Student: An arginine projects from a helix of our target, a Roadblock/LAMTOR2 domain-containing protein from a Bacillota bacterium. Its sequence is: MDYKVMLDGTLKKVEGVLTVSFCGVDGLGIANSTYPVLPPNLEIGDAQVATFIVHKRDSLKQIGVEGFVEDITIAGRYVVLIRMVSDDYFVSMICSQLVNIKKARYHLFLLAEQLKREIT

The starting 69-residue minibinder is: MEEEIKKLTIEEAFELIDKLSEETLKKLKKGPLTIMLVVKDGRGYITVYDANGRLLFMAEIKDEEEEEQ

Structure prediction before any mutation:
């Protein structure tokens, strides 16, 4: 399966999604799909999201929580969606504030489930 | 103290996530806000945090066996 084709399809399904990524928690990007014209001050990418995941896992561990499946962070002008594919891989969407979050979450879930089957 | 955690069905959990996300995005609540679906001892929870990382809300998600009761 061509990961780029899968991500391109996901990006097209949801208005307001700027980037869809499939990436390792080590920050190594496997594939991504981006809207052709990004906001000039967008500084969130695969490496930053991977860092967020590691930090969040460390914080959860301090309160006795093993980990997370999905994270929705709404901050400033952006929405960041993270869904874990495995302990080592995640998919993410970086979205503008015009995004329909319910629709974006649904399509990210579908992408994650498809990728789980591909990497098993 | 630990017994006050609400239990939600999966449908209630998704509805809550969508509602909180929409309200926060439309600035009906102060942001930033983080909503997480987490796992603890094999059980699912929704947790909600403010910009300072403070836990604002927590609910347990019922599994299929609990719904039969």
């Amino acid at each position: 399966m061509d990961y780029k084709v899968m991500l391109d399809g996901t990006l097209k399904k949801v208005e307001g999604v700027l980037t869809v990524s499939f990436c390792g928690v080590d920050g190594l990007g496997i594939a991504n799909s981006t809207y052709p014209v990004l906001p000039p001050n967008l500084e969130i990418g695969d490496a930053q999201v991977a860092t967020f995941i590691v930090h969040k896992r460390d914080s959860l561990k301090q309160i006795g929580v093993e980990g997370f499946v999905e994270d929705i962070t709404i901050a400033g002008r952006y929405v960041v969606l993270i869904r874990m594919v495995s302990d080592d891989y995640f998919v993410s969407m970086i979205c503008s504030q015009l995004v329909n979050i319910k629709k974006a979450r649904y399509h990210l879930f579908l992408l994650a489930e498809q990728l789980k089957r591909e990497i098993t | 103290m630990e017994e006050e955690i609400k239990k939600l069905t999966i449908e209630e959990a998704f509805e809550l996530i969508d509602k909180l996300s929409e309200e926060t995005l439309k600035k009906l609540k102060k942001g930033p806000l983080t909503i997480m679906l987490v796992v603890k001892d094999g059980r699912g929870y929704i947790t909600v945090y403010d910009a300072n990382g403070r836990l604002l809300f927590m609910a347990e998600i019922k599994d299929e066996e609990e719904e039969e009761q």

How do they meet?

Tutor: That arginine, Arg105, lies against the binder's first helix, while the binder's first strand pairs with the target's edge strand, Glu66 to Ile74. Every structure and outcome here comes from computation, not from an assay. Each round alters the baseline, the best binder so far.

Student: Do glutamate in place of Pro32, valine in place of Ile35 and asparagine in place of Asp41 do anything to predicted binding?

Tutor: Yes, they weaken it greatly. The originals meet the target's Ala75, Ile72 and Glu66, respectively. The variant has no reliable placement, and no single substitution can be blamed.

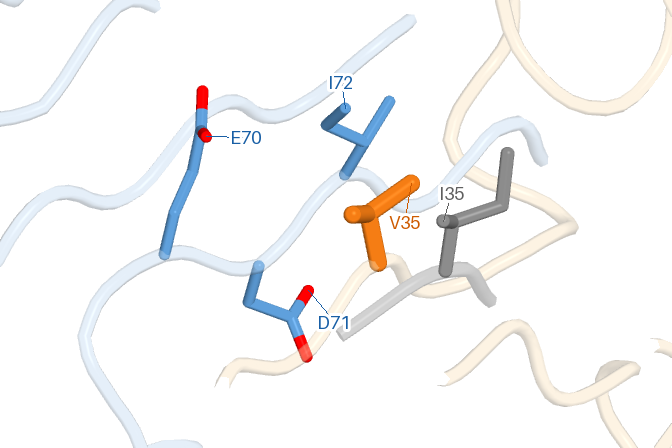
Valine in place of Ile35, overlaid on the earlier pose near Glu70, Asp71 and Ile72, with the old side chain gray, the new orange and target residues blue. Each close-up shows one of several predicted models, with close polar atoms joined by dashes; the text follows the consensus of the predictions, so the two can differ.

Student: Is glutamate in place of Pro32 alone likely to strengthen binding?

Tutor: No, it probably weakens it severely. Proline rests against the target's Ala75, and without it the docking becomes uncertain. Its rigid ring may steady the strand's start in this design.

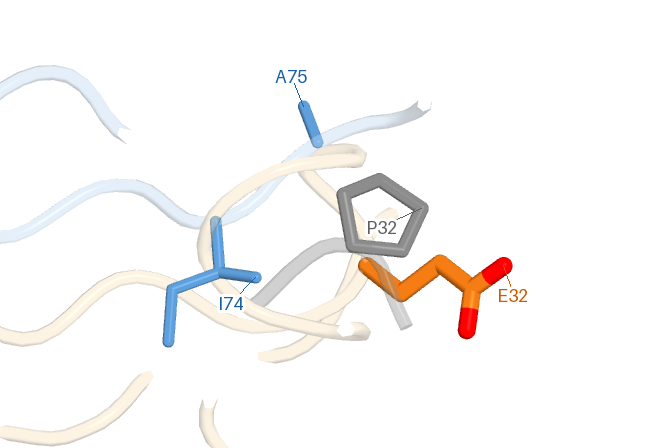
Glutamate in place of Pro32, overlaid on the earlier pose beside Ile74 and Ala75.

Student: Your verdict on aspartate in place of Ile35: help, hindrance or neither?

Tutor: A large predicted hindrance. Isoleucine pairs its backbone with the target's Ile72, whereas the variant finds no dependable pose. Aspartate suits strands poorly, and its charge may be unwelcome here.

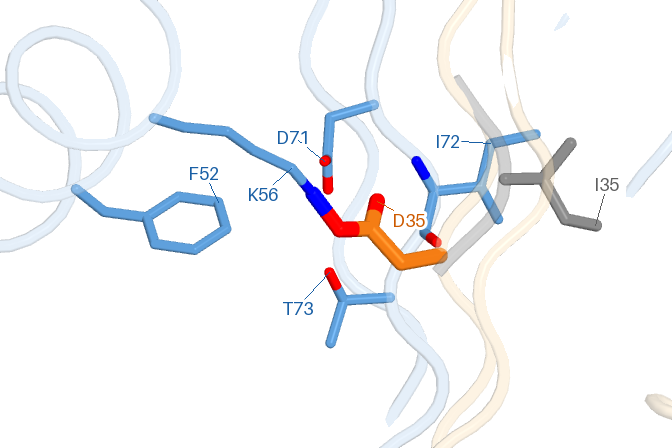
Aspartate in place of Ile35, with the target's Lys56, Asp71, Ile72 and Thr73.

Student: Tell me whether histidine in place of Tyr49 gains or loses affinity.

Tutor: Neither; predicted affinity is about unchanged. Tyrosine, on the second strand, only grazes the target's Leu60, and histidine makes no lasting contact, so little seems at stake.

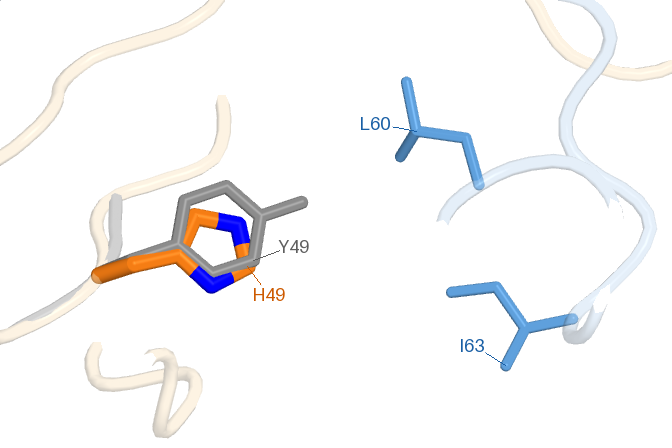
Histidine in place of Tyr49, near the target's Leu60 and Ile63.

Student: Do asparagine in place of Phe14, alanine in place of Ser21 and glutamine in place of Glu22 affect binding at all?

Tutor: Yes, they strengthen predicted binding and become the baseline. All sit on the first helix. Asn14 hydrogen-bonds to the target's Arg105, which phenylalanine only brushed. Ala21 meets the target's Ile74, where serine met Ile101, and Gln22 newly skims Val99 and Ile101. Binder Leu25 also gains nonpolar contacts with Ile74 and Val79. The helix may sit more snugly, but the credit cannot be divided.

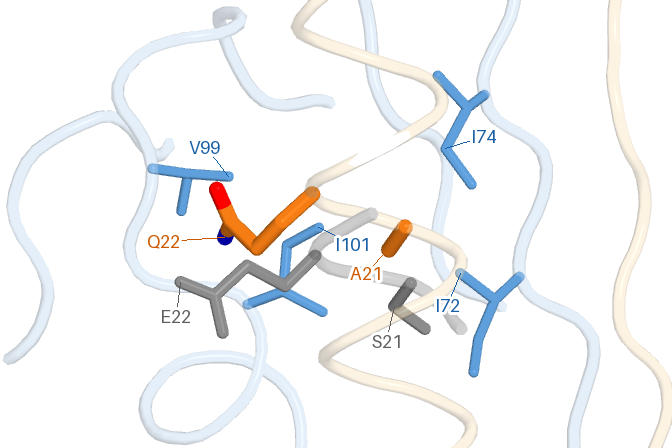
Alanine in place of Ser21 and glutamine in place of Glu22, with Ile72, Ile74, Val99 and Ile101.

Student: Is valine in place of Ile35 likely to strengthen this baseline's binding?

Tutor: No, it is probably neutral. Both residues are branched and favor strands, and the backbone pairing with the target's Ile72 survives.

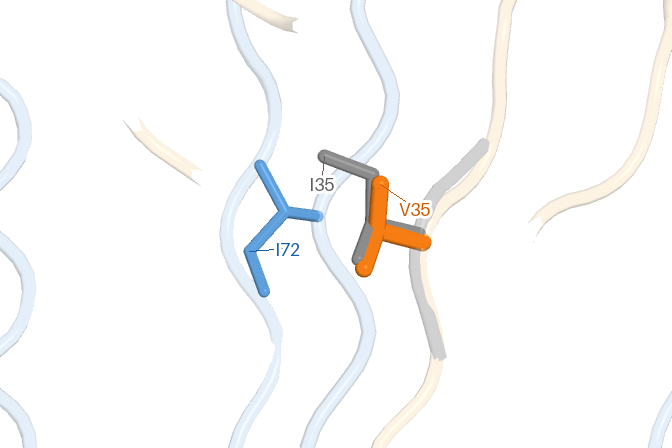
Valine in place of Ile35, opposite the target's Ile72.

Student: What is your verdict on arginine in place of Leu33?

Tutor: Neither help nor hindrance, as modelled. Both bond to the target's Ile74 through the backbone, which may explain the tolerance. Nearby contacts reshuffle without net benefit.

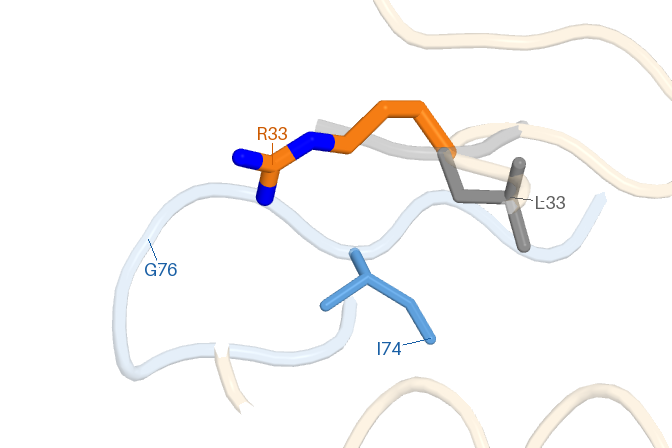
Arginine in place of Leu33, near the target's Ile74 and Gly76.

Student: With aspartate in place of Asn14, methionine in place of Leu28 and tryptophan in place of Asp41, is affinity gained or lost?

Tutor: Much predicted affinity is lost. Asp14 turns the hydrogen bond with the target's Arg105 into a salt bridge, and Met28 newly covers Ile74 to Gly76. But Trp41 gives up the loop's backbone bond to the target's Glu66, and binder Thr34 releases Thr73. Those losses may outweigh the gains.

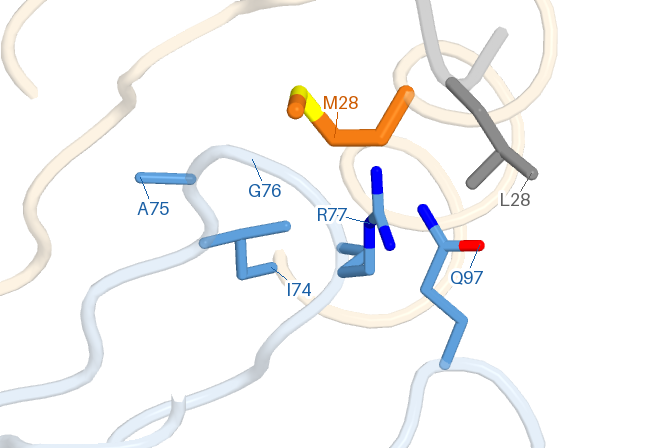
Methionine in place of Leu28, with the target's Ile74, Ala75, Gly76 and Gln97.

Student: Does glutamate in place of Pro32 do anything on the present baseline?

Tutor: Yes, it strengthens predicted binding and is carried forward. Glutamate only skims the target's Ile74 to Gly76, giving up proline's packing on Ala75. However, binder Asp18 forms a salt bridge with Arg105, and Gln22 bonds to the backbone of Val99 and Ile101. Perhaps the revised helix benefits from a looser strand start that the original could not tolerate.

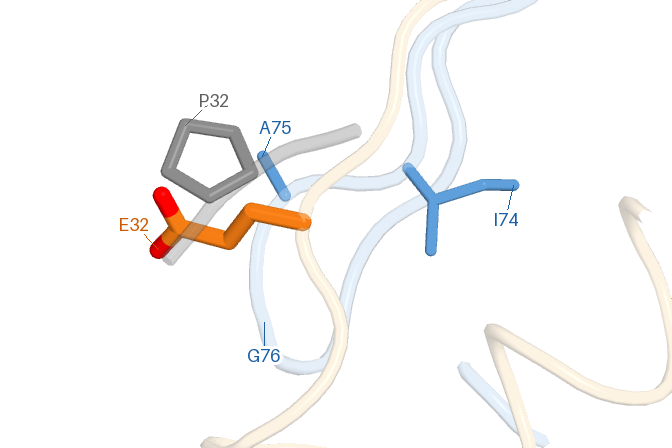
Glutamate in place of Pro32, beside the target's Ile74, Ala75 and Gly76.

Student: Are leucine in place of Met1, valine in place of Ile35 and valine in place of Ile61 likely to strengthen binding?

Tutor: No, they probably weaken it sharply. Positions 1 and 61 stay clear of the target, and Val35 still pairs with its Ile72. Binder Leu37 stops packing against Glu70, which hardly explains such a drop.

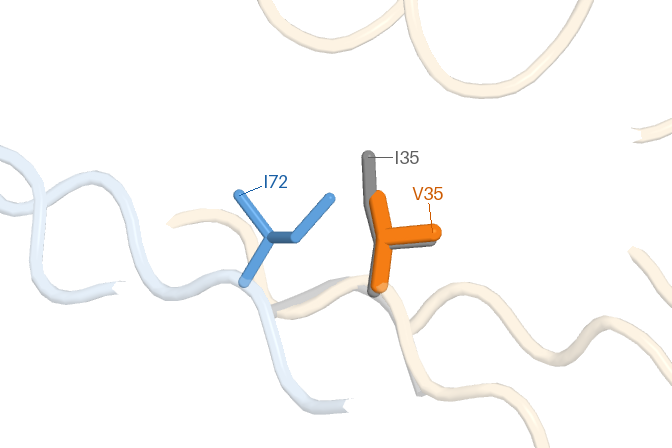
Valine in place of Ile35, across from the target's Ile72.

Student: Is serine in place of Thr34 a help, a hindrance or neither?

Tutor: Neither, by prediction. This strand position trades a hydrogen bond to the target's Thr73 for bonds to Lys56 and Asp71. Keeping a hydroxyl may offset the bonds lost around the strand's far end.

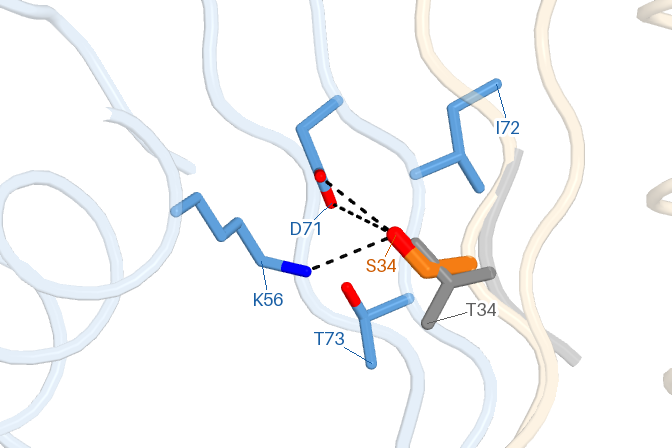
Serine in place of Thr34, with the target's Lys56, Asp71 and Thr73.

Student: Tell me how affinity fares with phenylalanine in place of Leu25, arginine in place of Glu32 and leucine in place of Lys40.

Tutor: It is predicted to fall steeply. Phe25 keeps leucine's partners, and Arg32 leans on the target's Ala75. Leu40 lies against Gly64 and Val65 but lacks lysine's hydrogen bond to Gly64. Binder Asp18 and Gln22 each lose a polar link, so the bulkier ring might displace the helix, though it is not tested alone.

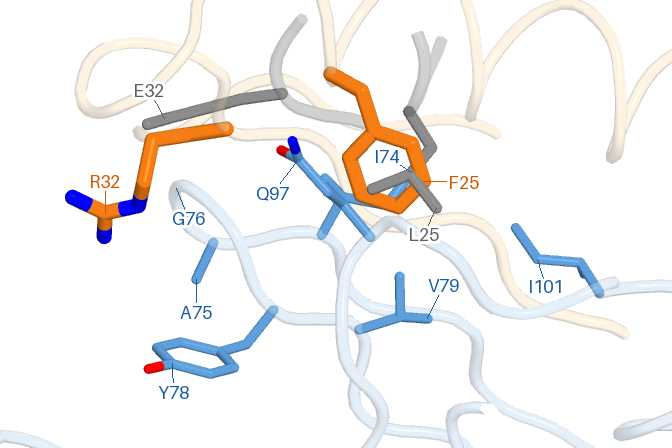
Phenylalanine in place of Leu25 and arginine in place of Glu32, with Ile74, Ala75, Val79, Gln97 and Ile101.

Student: Do valine in place of Leu16, isoleucine in place of Leu20 and valine in place of Ile35 change binding at all?

Tutor: Yes, predicted binding weakens greatly. Neither helix position holds the target before or after, and Val35 keeps its pairing, but binder Val38 leaves the target's Leu60. Altered packing inside the binder is one possible cause.

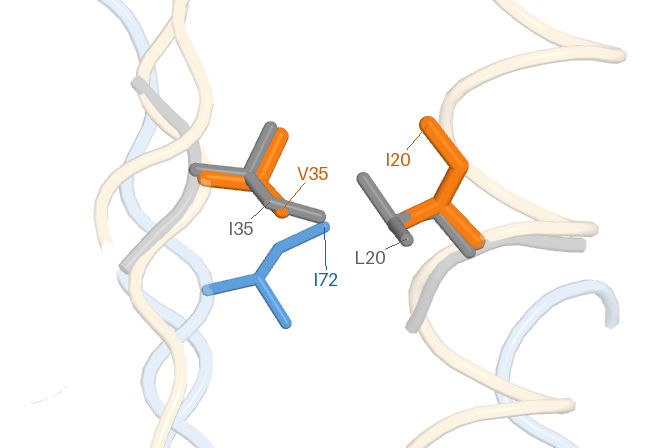
Valine in place of Ile35 and isoleucine in place of Leu20, with the target's Ile72.

Student: Are aspartate in place of Asn14, proline in place of Lys29 and alanine in place of Lys40 likely to strengthen binding?

Tutor: No, they probably weaken it. Asp14 again forms a salt bridge with the target's Arg105, while Pro29 loses a faint touch on Gly76. Ala40 meets Val65 but drops the bond to Gly64, and binder Leu25 slips off Ile74. Any of these losses could contribute.

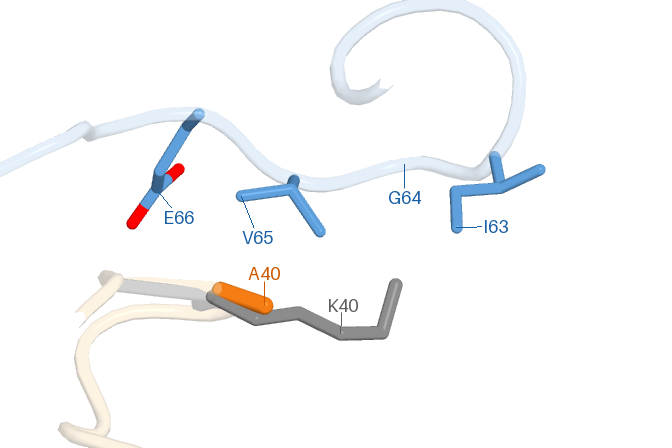
Alanine in place of Lys40, near the target's Gly64, Val65 and Glu66.

Student: And your verdict on valine in place of Ile35, alone on this baseline?

Tutor: A large predicted hindrance, although it was neutral before Glu32 arrived. Pairing with the target's Ile72 persists, but binder Met36 shifts from Lys56 to Leu60, Val38 leaves Leu60, and Gly42 releases Glu66. Without proline, the strand may need isoleucine's extra bulk. This substitution could also account for both recent triples containing it.

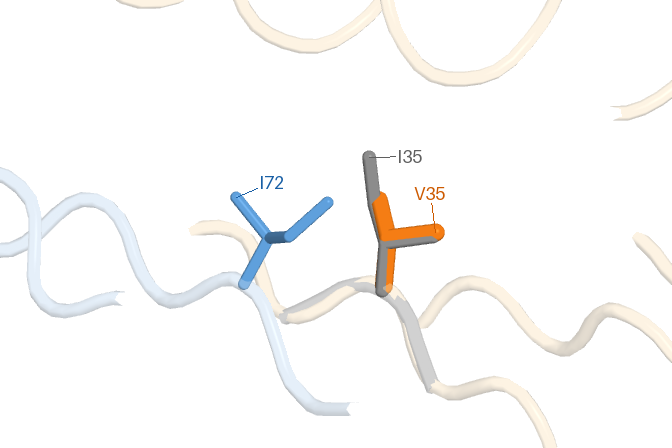
Valine in place of Ile35, facing the target's Ile72.

Student: Does asparagine in place of Met58 gain or lose affinity?

Tutor: It loses a great deal, as computed. Neither residue holds the target from this third-strand position, yet binder Val38 leaves the target's Leu60 and Phe68, and Lys40 releases Gly64. Methionine plausibly supports the fold that presents them.

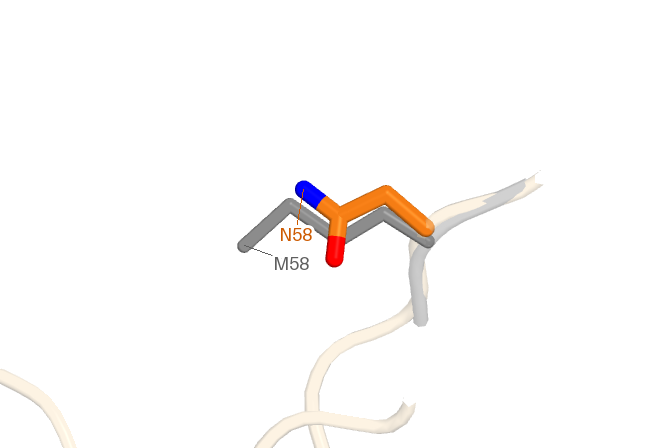
Asparagine in place of Met58, with no target residue close enough to draw.

Student: Do threonine in place of Ile17, alanine in place of Leu33 and phenylalanine in place of Glu67 do anything to binding?

Tutor: Yes, they weaken it in the prediction. Thr17 still meets the target's Arg105, Ala33 still pairs with Ile74, and binder position 67 remains uninvolved. Thr34 and Val38 lose target contacts, suggesting a shifted strand, with no clear culprit.

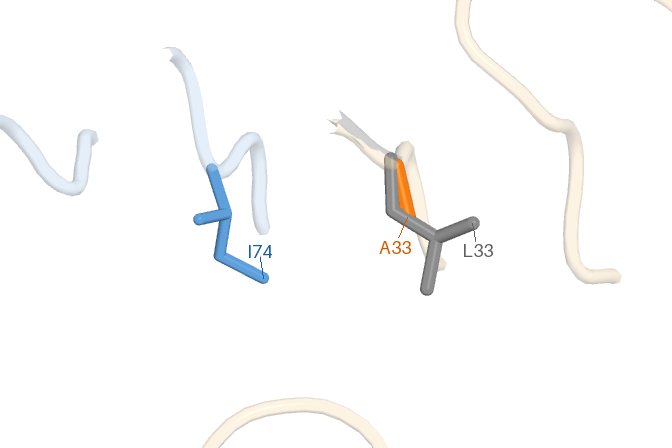
Alanine in place of Leu33, opposite the target's Ile74.

Student: Is glutamine in place of Lys40 likely to strengthen binding?

Tutor: No, it probably weakens it greatly. Lysine hydrogen-bonds to the backbone of the target's Gly64, whereas glutamine merely brushes Gly67 and Val69. Binder Val39, Asp41 and Gly42 all lose backbone bonds to Glu66, so lysine's long, charged side chain seems to pin this end.

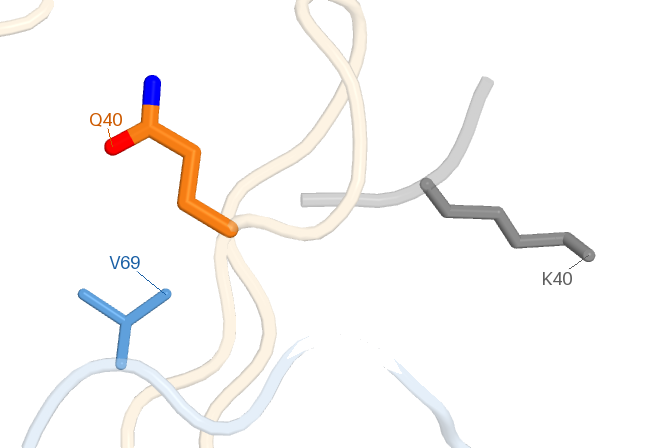
Glutamine in place of Lys40 near the target's Val69, with the old binder overlaid on the new pose.

Student: Which design comes out best, and what does this target want?

Tutor: The one carrying Asn14, Ala21, Gln22 and Glu32, predicted with a confident interface to bind far better than the start: MEEEIKKLTIEEANELIDKLAQETLKKLKKGELTIMLVVKDGRGYITVYDANGRLLFMAEIKDEEEEEQ

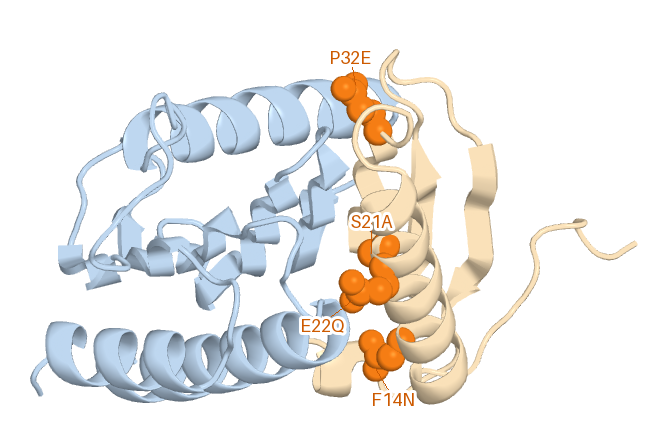
The final complex, target pale blue and binder pale orange, with side chains that differ from the start as orange spheres.

Tutor: The predictions favor a binder strand, positions 33 to 39, paired along the target's Ile74 to Glu66. They favor a hydroxyl at 34, isoleucine at 35, nonpolar Met36 and Val38 against the target's Phe68, and lysine at 40 reaching its Gly64.

On the helix, the favored design offers Asn14 and Asp18 to the target's Arg105, Gln22 to the backbone of Val99 and Ile101, and nonpolar Ala21 and Leu25 to the patch around Ile101. Glutamate at 32 helps only once that helix is revised.

The predictions argue against aspartate at 35, valine there alongside Glu32, replacing Lys40, and putting polar asparagine at 58, away from the interface. They also discourage adding contacts at the expense of the backbone bonds to the target's Glu66.